# Designing a minibinder for a Paracoccus BLUF domain protein

How do you grip a surface that mixes oily side chains with charged ones? Covering the oily groups is rewarding, but any charge buried along with them loses its water and needs a partner. That is the problem at our site on a BLUF domain-containing protein from Paracoccus sp. Every structure and binding effect here is a computed estimate that experiments would have to confirm.

The target, possibly one domain of the full protein: MLTLCHVVLYRSVAVLPAESEAERDMIRRARIKNRDLSVTGFLHREYDVYYQWFEGPGEKINDLMTVITADPRHSGVDILHRAANQPRRFADWAMGHSTTEHTSLFDWASQANVSLRRINPVQILDFLTRQAESQRAASQT

The starting minibinder, 91 residues long: GVDEFVRDLYRLFVFKMMMGVDVIPDRQSERLRRLKEEAVEEGIDSEEVEEAARERFAGYSPDFRERFMDFLRRFDEYVREGRDVLDFLRS

The two are predicted to dock like this:
């Protein structure tokens, strides 16, 4: 990892219905914006809960967090982790996306004997990384 | 059917375990009320629900199975006792 980033992991409650046209449009617009800002990351939707990691230039990450927190398309934004000077982990992804149709975070944690009450940010990041690697491998065939 | 009912209860369980209960969105409260009404009106037997859950989640960790079975028993108490939605979700 040669580029150092600010990183944020947050959790929120989704307002838009899963796989709705409005949700797809939101994701499409976010990808365009992220490319323009040199922001990369991964969004997972576990039923009614969003988990998102994003990474990029510190000023852009701070500005995005302000916008994200005010966005009425979700509620209850909770920052689980943030840090400076971190390696970029999702360089190929303006915004990766998975749902329980791909793999459930909760099912994964339940079967891996991870504590269900305290799925910590490291475990969530590991899950998101696995989703990104799985989708990259599938697209290379 | 019973399988769909179990899946809907699982969705509530996941939300409760992942988000906690400090703020409960209207959507989750409404889902719980609808499941209660379905259980009463369709006569869904709590033993049938528990058996379906055991089958569906047989491959899951013992900790998960114990916690989800406890959740199902508390839901049955909620249905039988007519308790408030928020009291159930917060317990």
């Amino acid at each position: 990892m040669l580029t150092l980033c600010h990183v944020v992991l947050y959790r929120s409650v989704a307002v838009l219905p899963a796989e709705s046209e409005a949700e797809r449009d939101m994701i499409r617009r976010a990808r365009i914006k992220n490319r323009d800002l040199s922001v990369t990351g991964f969004l997972h939707r576990e039923y009614d809960v969003y988990y998102q990691w994003f990474e990029g230039p510190g000023e852009k990450i701070n500005d995005l967090m302000t916008v994200i927190t005010a966005d009425p398309r979700h509620s209850g934004v909770d920052i689980l982790h943030r840090a400076a000077n971190q390696p970029r982990r999702f360089a190929d992804w303006a915004m990766g996306h998975s749902t329980t149709e791909h793999t459930s975070l909760f099912d994964w944690a339940s079967q891996a004997n991870v504590s269900l009450r305290r799925i910590n940010p490291v475990q969530i990041l590991d899950f998101l990384t696995r989703q990104a690697e799985s989708q990259r491998a599938a697209s290379q065939t | 059917g019973v399988d769909e009912f179990v899946r809907d209860l699982y969705r509530l369980f996941v939300f409760k375990m992942m988000m906690g209960v400090d703020v409960i969105p209207d959507r989750q409260s409404e889902r719980l009320r609808r499941l209660k009404e379905e259980a009463v009106e369709e006569g869904i037997d709590s033993e049938e629900v528990e058996e379906a859950a055991r089958e569906r989640f047989a491959g899951y960790s013992p900790d998960f199975r114990e916690r989800f079975m406890d959740f199902l028993r508390r839901f049955d108490e909620y249905v039988r006792e007519g308790r408030d939605v928020l009291d159930f979700l917060r317990s």

The starting design has no reliable modelled position on the target, and it is our first running best. Each mutant is made from the running best and compared with it.

1. If M19D, R27K and F64R are introduced into the binder, binding is predicted to weaken. The substitutions at 19 and 64 replace oily side chains with charges in helices 1 and 4. Neither design docks reliably, so we have no contacts to explain the result.

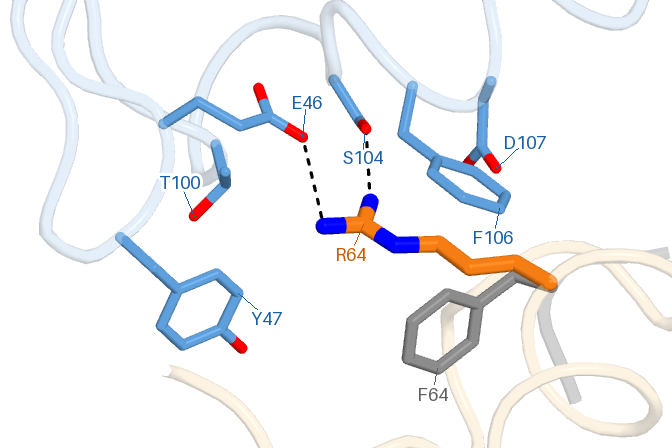
F64R near target Y47, F106 and D107, with the old binder laid onto the new pose, the old side chain gray, the new one orange and target residues blue. Dashes in these pictures mark polar contacts in a single prediction; some don't hold up in repeat predictions, and the text doesn't count them.

2. Next we assess R11F, F13R and F15I, and the mutant is expected to bind less strongly than the running best. Helix 1 has an arginine and a phenylalanine exchanged and loses another ring, but without a settled pose the cause stays open.

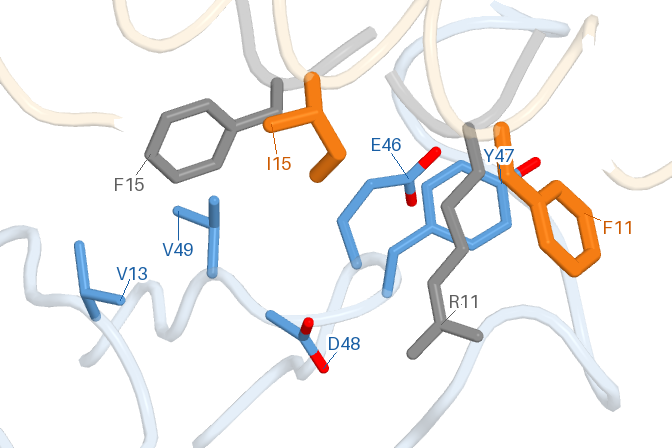
F15I and R11F with target V13, Y47, D48 and V49.

3. If I had to sum up the prediction for M18R, G59E and F64E in a word, it'd be worse. All three add charge, in helix 1, a loop and helix 4. Charges are costly to bury, though nothing docks well enough to show that happening.

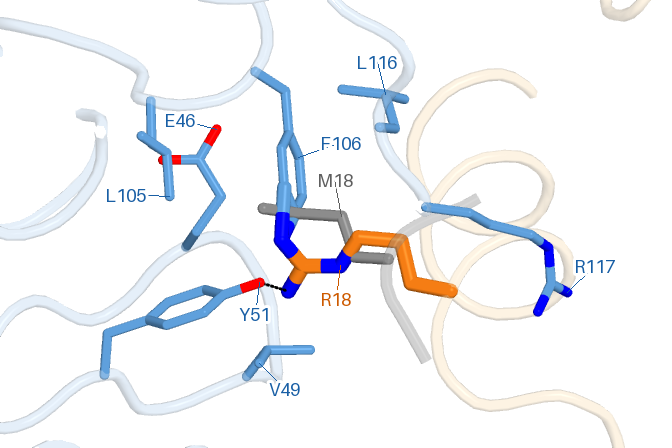
M18R with target E46, V49, Y51 and F106.

4. With D3E, F15V and R34E, predicted binding weakens. Helix 1 gets a longer acid and a smaller hydrophobe, while helix 2 has a charge reversed. The placement remains too uncertain to interpret.

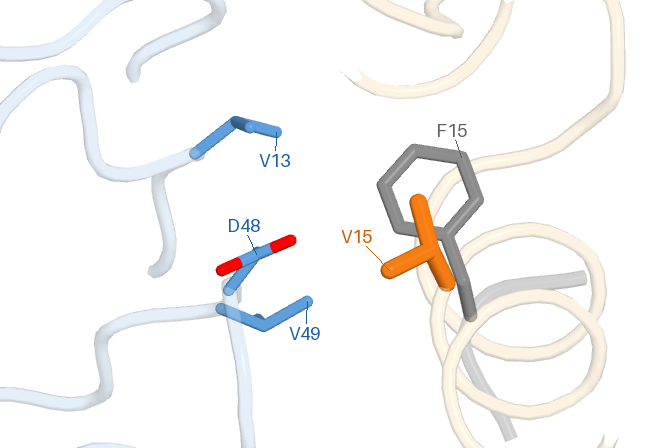
F15V with target V13, D48 and V49.

5. The F15Q and R67A mutant is computed to bind less strongly than the running best. A helix 1 ring becomes a polar amide and helix 4 loses a positive charge, again with no trustworthy contacts.

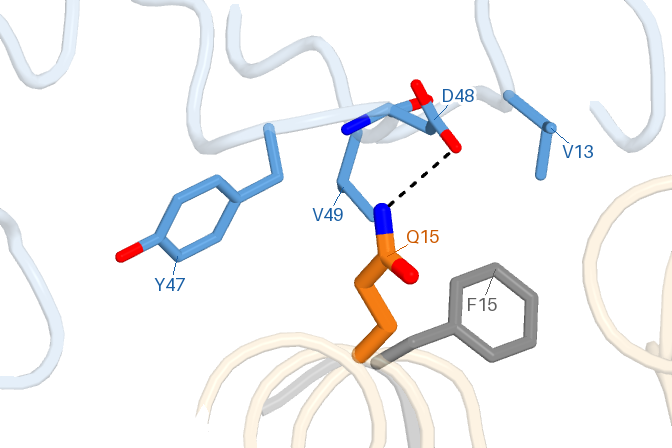
F15Q with target V13, Y47, D48 and V49.

6. For R31W and Y60D, the one-word forecast is worse. Helix 2 trades a charge for a ring, and the loop before helix 4 does the opposite. No dependable pose tells us why, and we keep the starting design.

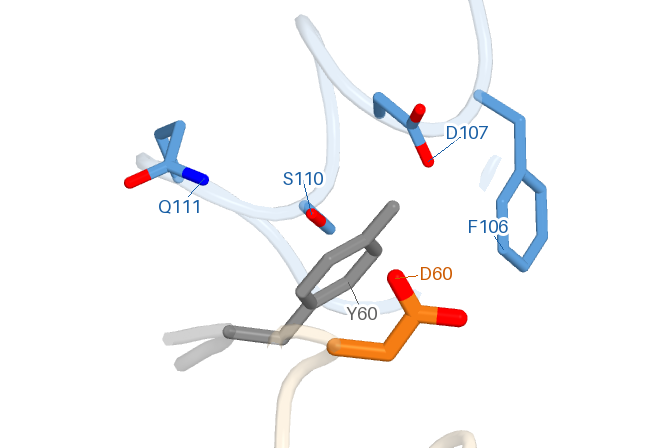
Y60D with target F106, D107, S110 and Q111.

7. If we introduce D3E and M18L, binding is predicted to improve, and a credible complex appears. Binder L18, in helix 1, packs against target E46, V49, Y51 and F106, and makes a backbone hydrogen bond to target R11. Branched leucine is less flexible than methionine and may fit this largely hydrophobic spot better. Binder E3 makes no lasting contact, so L18 is the likelier cause, though it isn't tested alone. Both substitutions enter the running best.

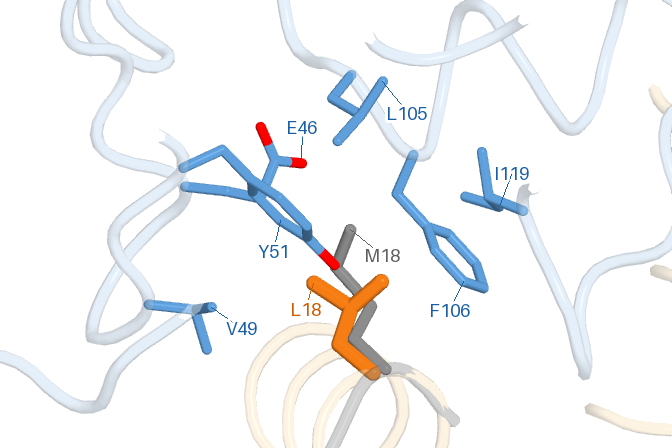
M18L with target E46, V49, Y51, L105 and F106.

8. Now take Y10N, R27E and Q28V: this mutant is expected to bind less strongly than the running best. Binder Y10 has been resting on target F106 and hydrogen bonding to D107. In helix 2, binder R27 forms a salt bridge with target D48 and bonds to the backbone of A14 and V15, despite lying near positive R45, while binder Q28 also bonds to D48. The mutant has no reliable pose, plausibly because glutamate would repel D48 and valine has no polar group to offer it.

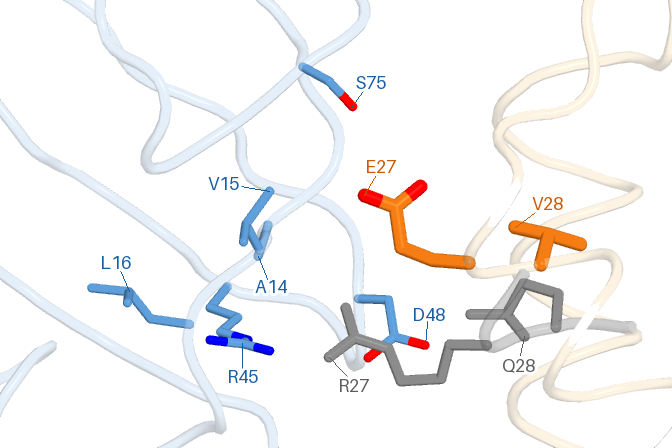
R27E and Q28V with target A14, V15, R45 and D48.

9. My word for the prediction on M17F, L18M and R31L is worse. In the running best, binder M17 lies against target F106, L116 and R117, and binder R31 pairs with D48. Leucine cannot make that salt bridge, and position 18 returns to methionine. The pose becomes uncertain, which fits a preference for L18 without proving it.

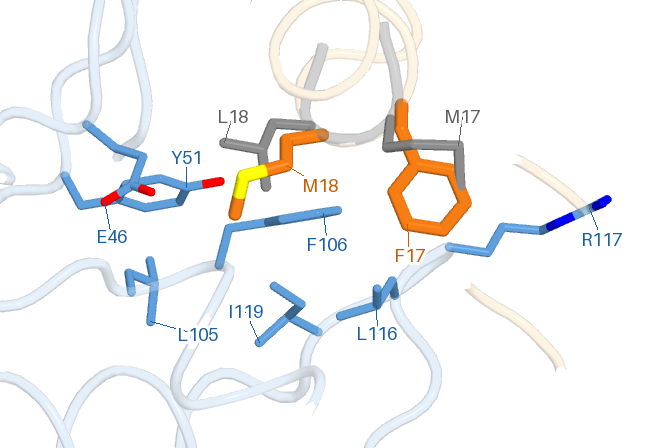
L18M and M17F with target Y51, F106, L116 and R117.

10. Introduce L18F, R27L and F64P, and predicted binding weakens sharply, with no convincing complex left. A ring may crowd the space binder L18 fills, and R27L removes a partner for target D48. Binder F64 has been covering target F106, S110 and L116; proline takes that ring away and may distort helix 4.

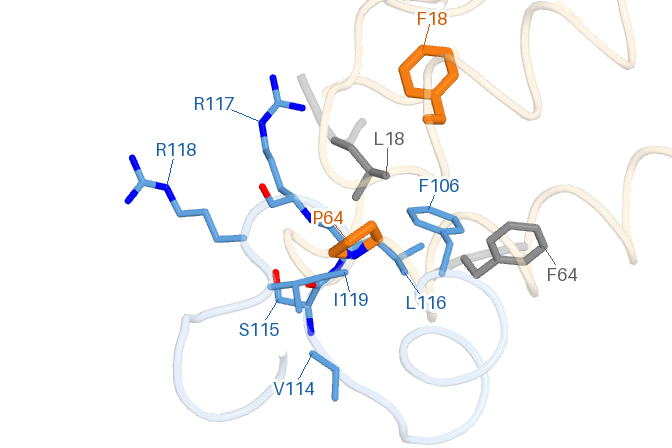
L18F and F64P near target F106, L116 and R117, with the mutant laid onto the earlier design's pose.

11. When we assess R11Y, M17Y and R31Y, the mutant is modelled as binding far less strongly than the running best. These binder positions have been packing on target Y47, packing on F106 and its neighbors, and pairing with D48, respectively. Tyrosines bring rigid bulk and no positive charge, either of which could explain why docking becomes unreliable.

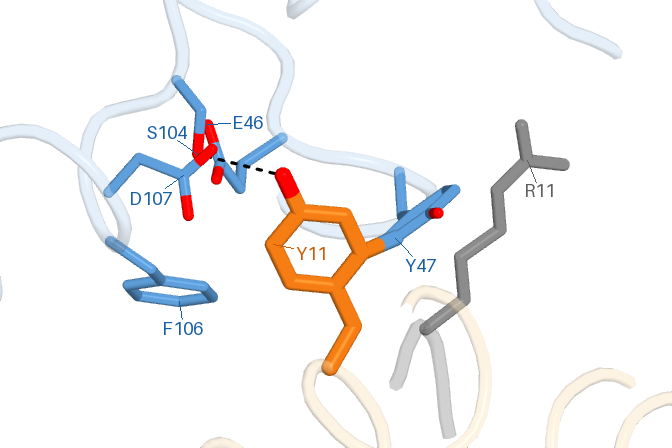
R11Y with target E46, Y47, F106 and D107.

12. In a word, Y10W, F15Y and D63P are predicted to be worse, and the pose is no longer secure. Tryptophan lacks the hydroxyl that binder Y10 can offer target D107, while F15Y adds one where the ring meets target V13, D48 and V49. Binder D63 only grazes target L116, but proline could alter the start of helix 4.

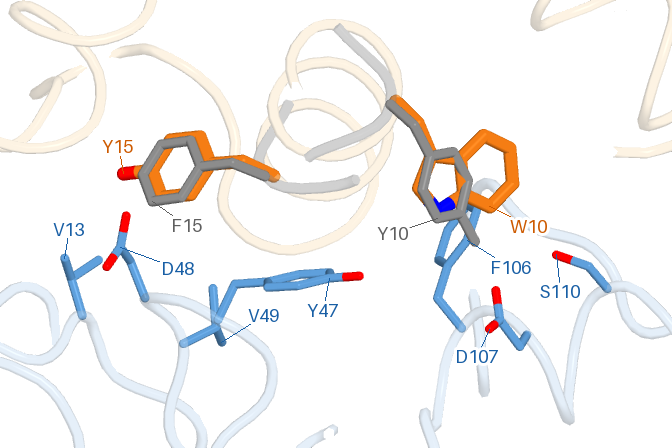
Y10W and F15Y near target V13, V49, F106 and D107, with the mutant laid onto the earlier design's pose.

13. If L18W, P25Q and S61A go in, binding is expected to weaken. This mutant does dock, so we can see what moves. Binder W18 keeps target F106 but leaves R11, E46, V49 and Y51 for A109, S115, L116, R118 and I119. Binder F13 and M17 lose target F106, and binder F15 loses V13, suggesting that tryptophan is too large and displaces helix 1. In the loops, binder Q25 packs more fully on target V13 than proline does, but A61 gives up serine's hydrogen bonds to target S110.

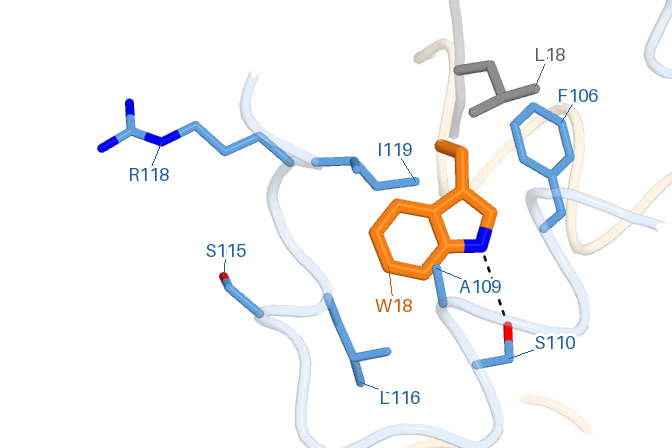
L18W with target F106, A109, L116 and I119.

14. The mutant carrying Y10A, R11W and V14Y is computed to bind less strongly than the running best. Binder V14 has been packing against both target Y47 and F106, where tyrosine may not fit. Alanine cannot reproduce binder Y10's contacts, and tryptophan replaces the flexible arginine lying on target Y47. No firm pose remains to separate these effects.

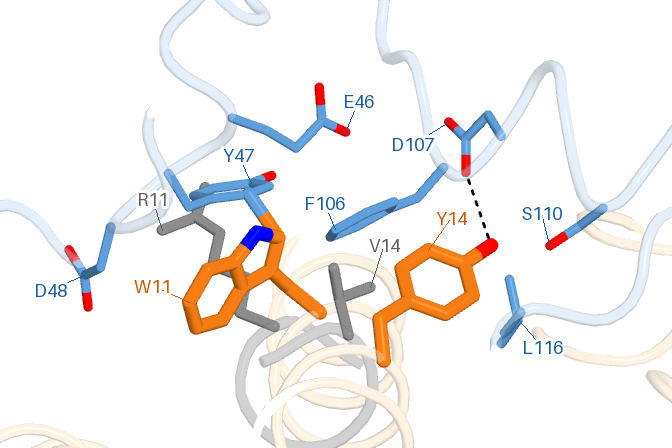
V14Y and R11W with target Y47, D48 and F106.

15. Summing up M17K, L18E and F64M, the predicted verdict is worse. All three binder positions have been touching target F106. Two now carry charges, with glutamate at a position that adjoins negative target E46, and the third loses its ring. The cost of burying those charges may be why the mutant finds no clear placement.

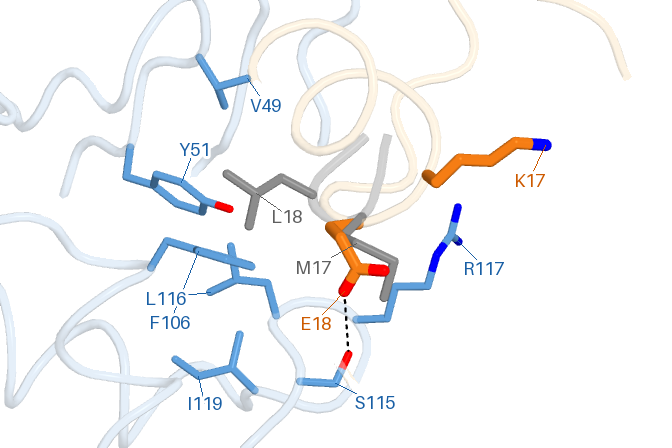
L18E and M17K with target V49, Y51, F106 and R117.

16. With V23H, S46F and R67A introduced, predicted binding improves. Binder positions 23, in a loop, and 46, in helix 3, make no steady target contact before or after. Binder R67 in helix 4 has been close to target R117, and alanine removes that meeting of like charges. Relief of repulsion is a reasonable inference, but R67A isn't isolated, and it brought no rescue alongside F15Q in mutant 5. All three carry forward into the running best.

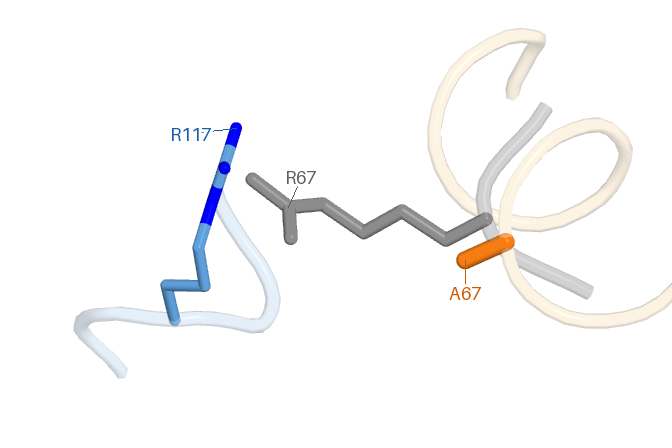
R67A with target R117.

17. We assess M17D with P62K, and the mutant is expected to bind far less strongly than the running best. Binder M17 has been packing on target F106, an unwelcoming neighbor for a carboxylate. Binder P62 merely brushes target N113, although it may help shape the start of helix 4. Reliable docking is lost, and I suspect the aspartate more.

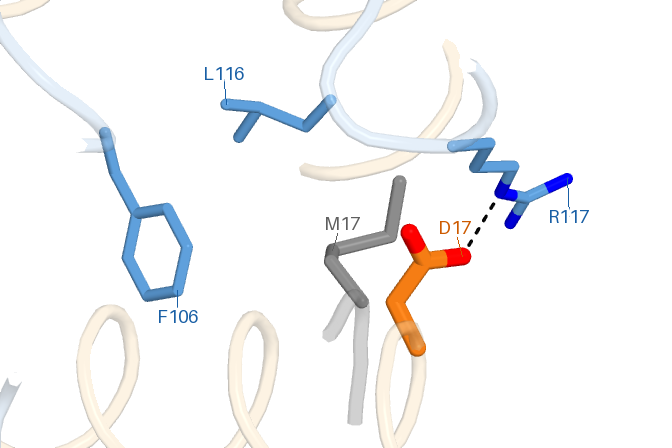
M17D with target F106, L116 and R117.

18. If I give M17F, Y60V and F64Q one word, the prediction makes it worse. Binder F17 adds target L116 and R117 to its F106 contact, Q64 still touches F106 and L116 while hydrogen bonding to S110, and binder P25 gains V13. But binder V60 loses tyrosine's hydrogen bond to target D107 and its packing on D107, S110 and Q111. Binder Y10 also leaves target F106, and L18 leaves both Y51 and F106. The new contacts apparently don't repay those losses.

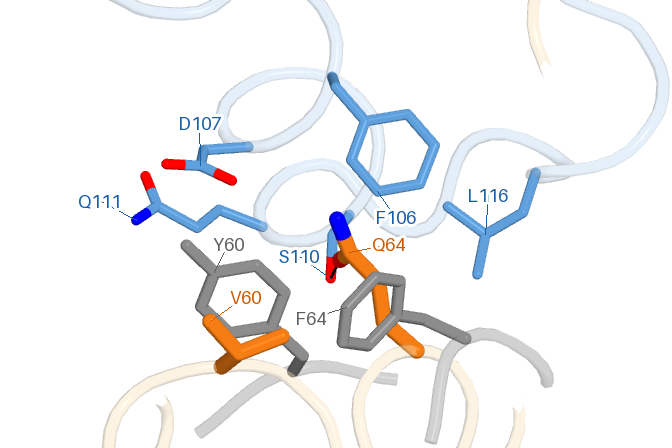
F64Q and Y60V with target F106, D107, S110 and L116.

19. If M17V, D63E and F68I are introduced, binding is predicted to improve greatly. Where aspartate has no steady contact, binder E63 packs on target S115 and L116, hydrogen bonding to S115 and to the L116 backbone. Its extra methylene plausibly supplies the reach. Binder V17 keeps target F106 with a smaller side chain, and I68 stays off the target. Elsewhere, binder S61 gains a backbone hydrogen bond to target S110 and F64 gains A109, while Y10 loses F106 and D107, and F15 loses V49. We can't divide the credit, and all three substitutions are kept.

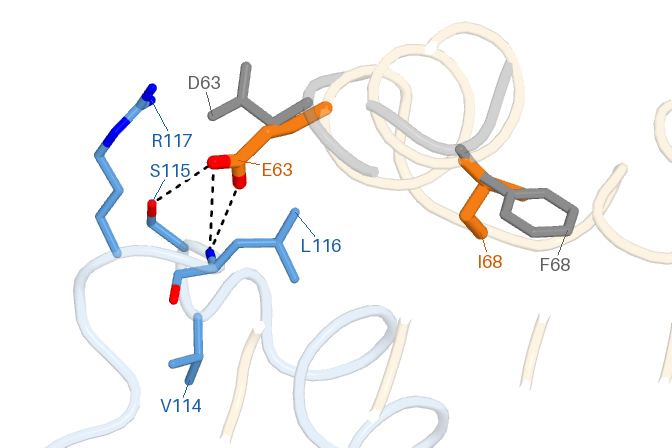
D63E and F68I with target V114, S115, L116 and R117.

That mutant is the best overall, with a confidently modelled interface and far better predicted binding than the start. It carries D3E, M17V, M18L, V23H, S46F, D63E, R67A and F68I.

Its sequence: GVEEFVRDLYRLFVFKVLMGVDHIPDRQSERLRRLKEEAVEEGIDFEEVEEAARERFAGYSPEFREAIMDFLRRFDEYVREGRDVLDFLRS

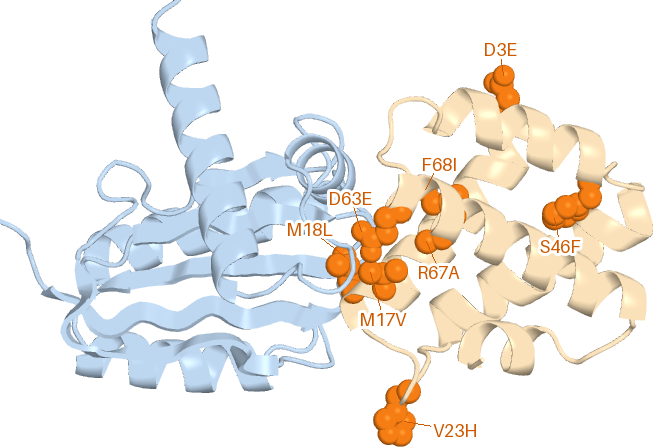
The final complex, with the target pale blue, the binder pale orange and side chains that differ from the start as orange spheres.

So what does this target want? Substitutions always come in groups here, so the lessons for single positions are inferences. The predictions favor a hydrophobic cover for target F106, built from binder F13, V14, V17, L18 and F64. They favor compact aliphatic side chains at 14, 17 and 18, especially the leucine that also reaches target V49, Y51 and L105, and a phenylalanine at 64. Binder F15 and M19 extend the cover to target V13, while binder Y10, R11 and V14 lie against Y47.

Around that center, the predictions favor matched polar groups. Target D48 takes salt bridges from binder R11, R27 and R31 and a hydrogen bond from Q28. On the other side, binder Y60 bonds to target D107, S61 to S110, and the longer acid E63 to the S115 and L116 loop.

What they disfavor is charge or a bulky ring at binder 17 and 18, loss of the rings at 15, 60 and 64, removal of the partners of target D48 and, more tentatively, a positive side chain at binder 67 beside target R117.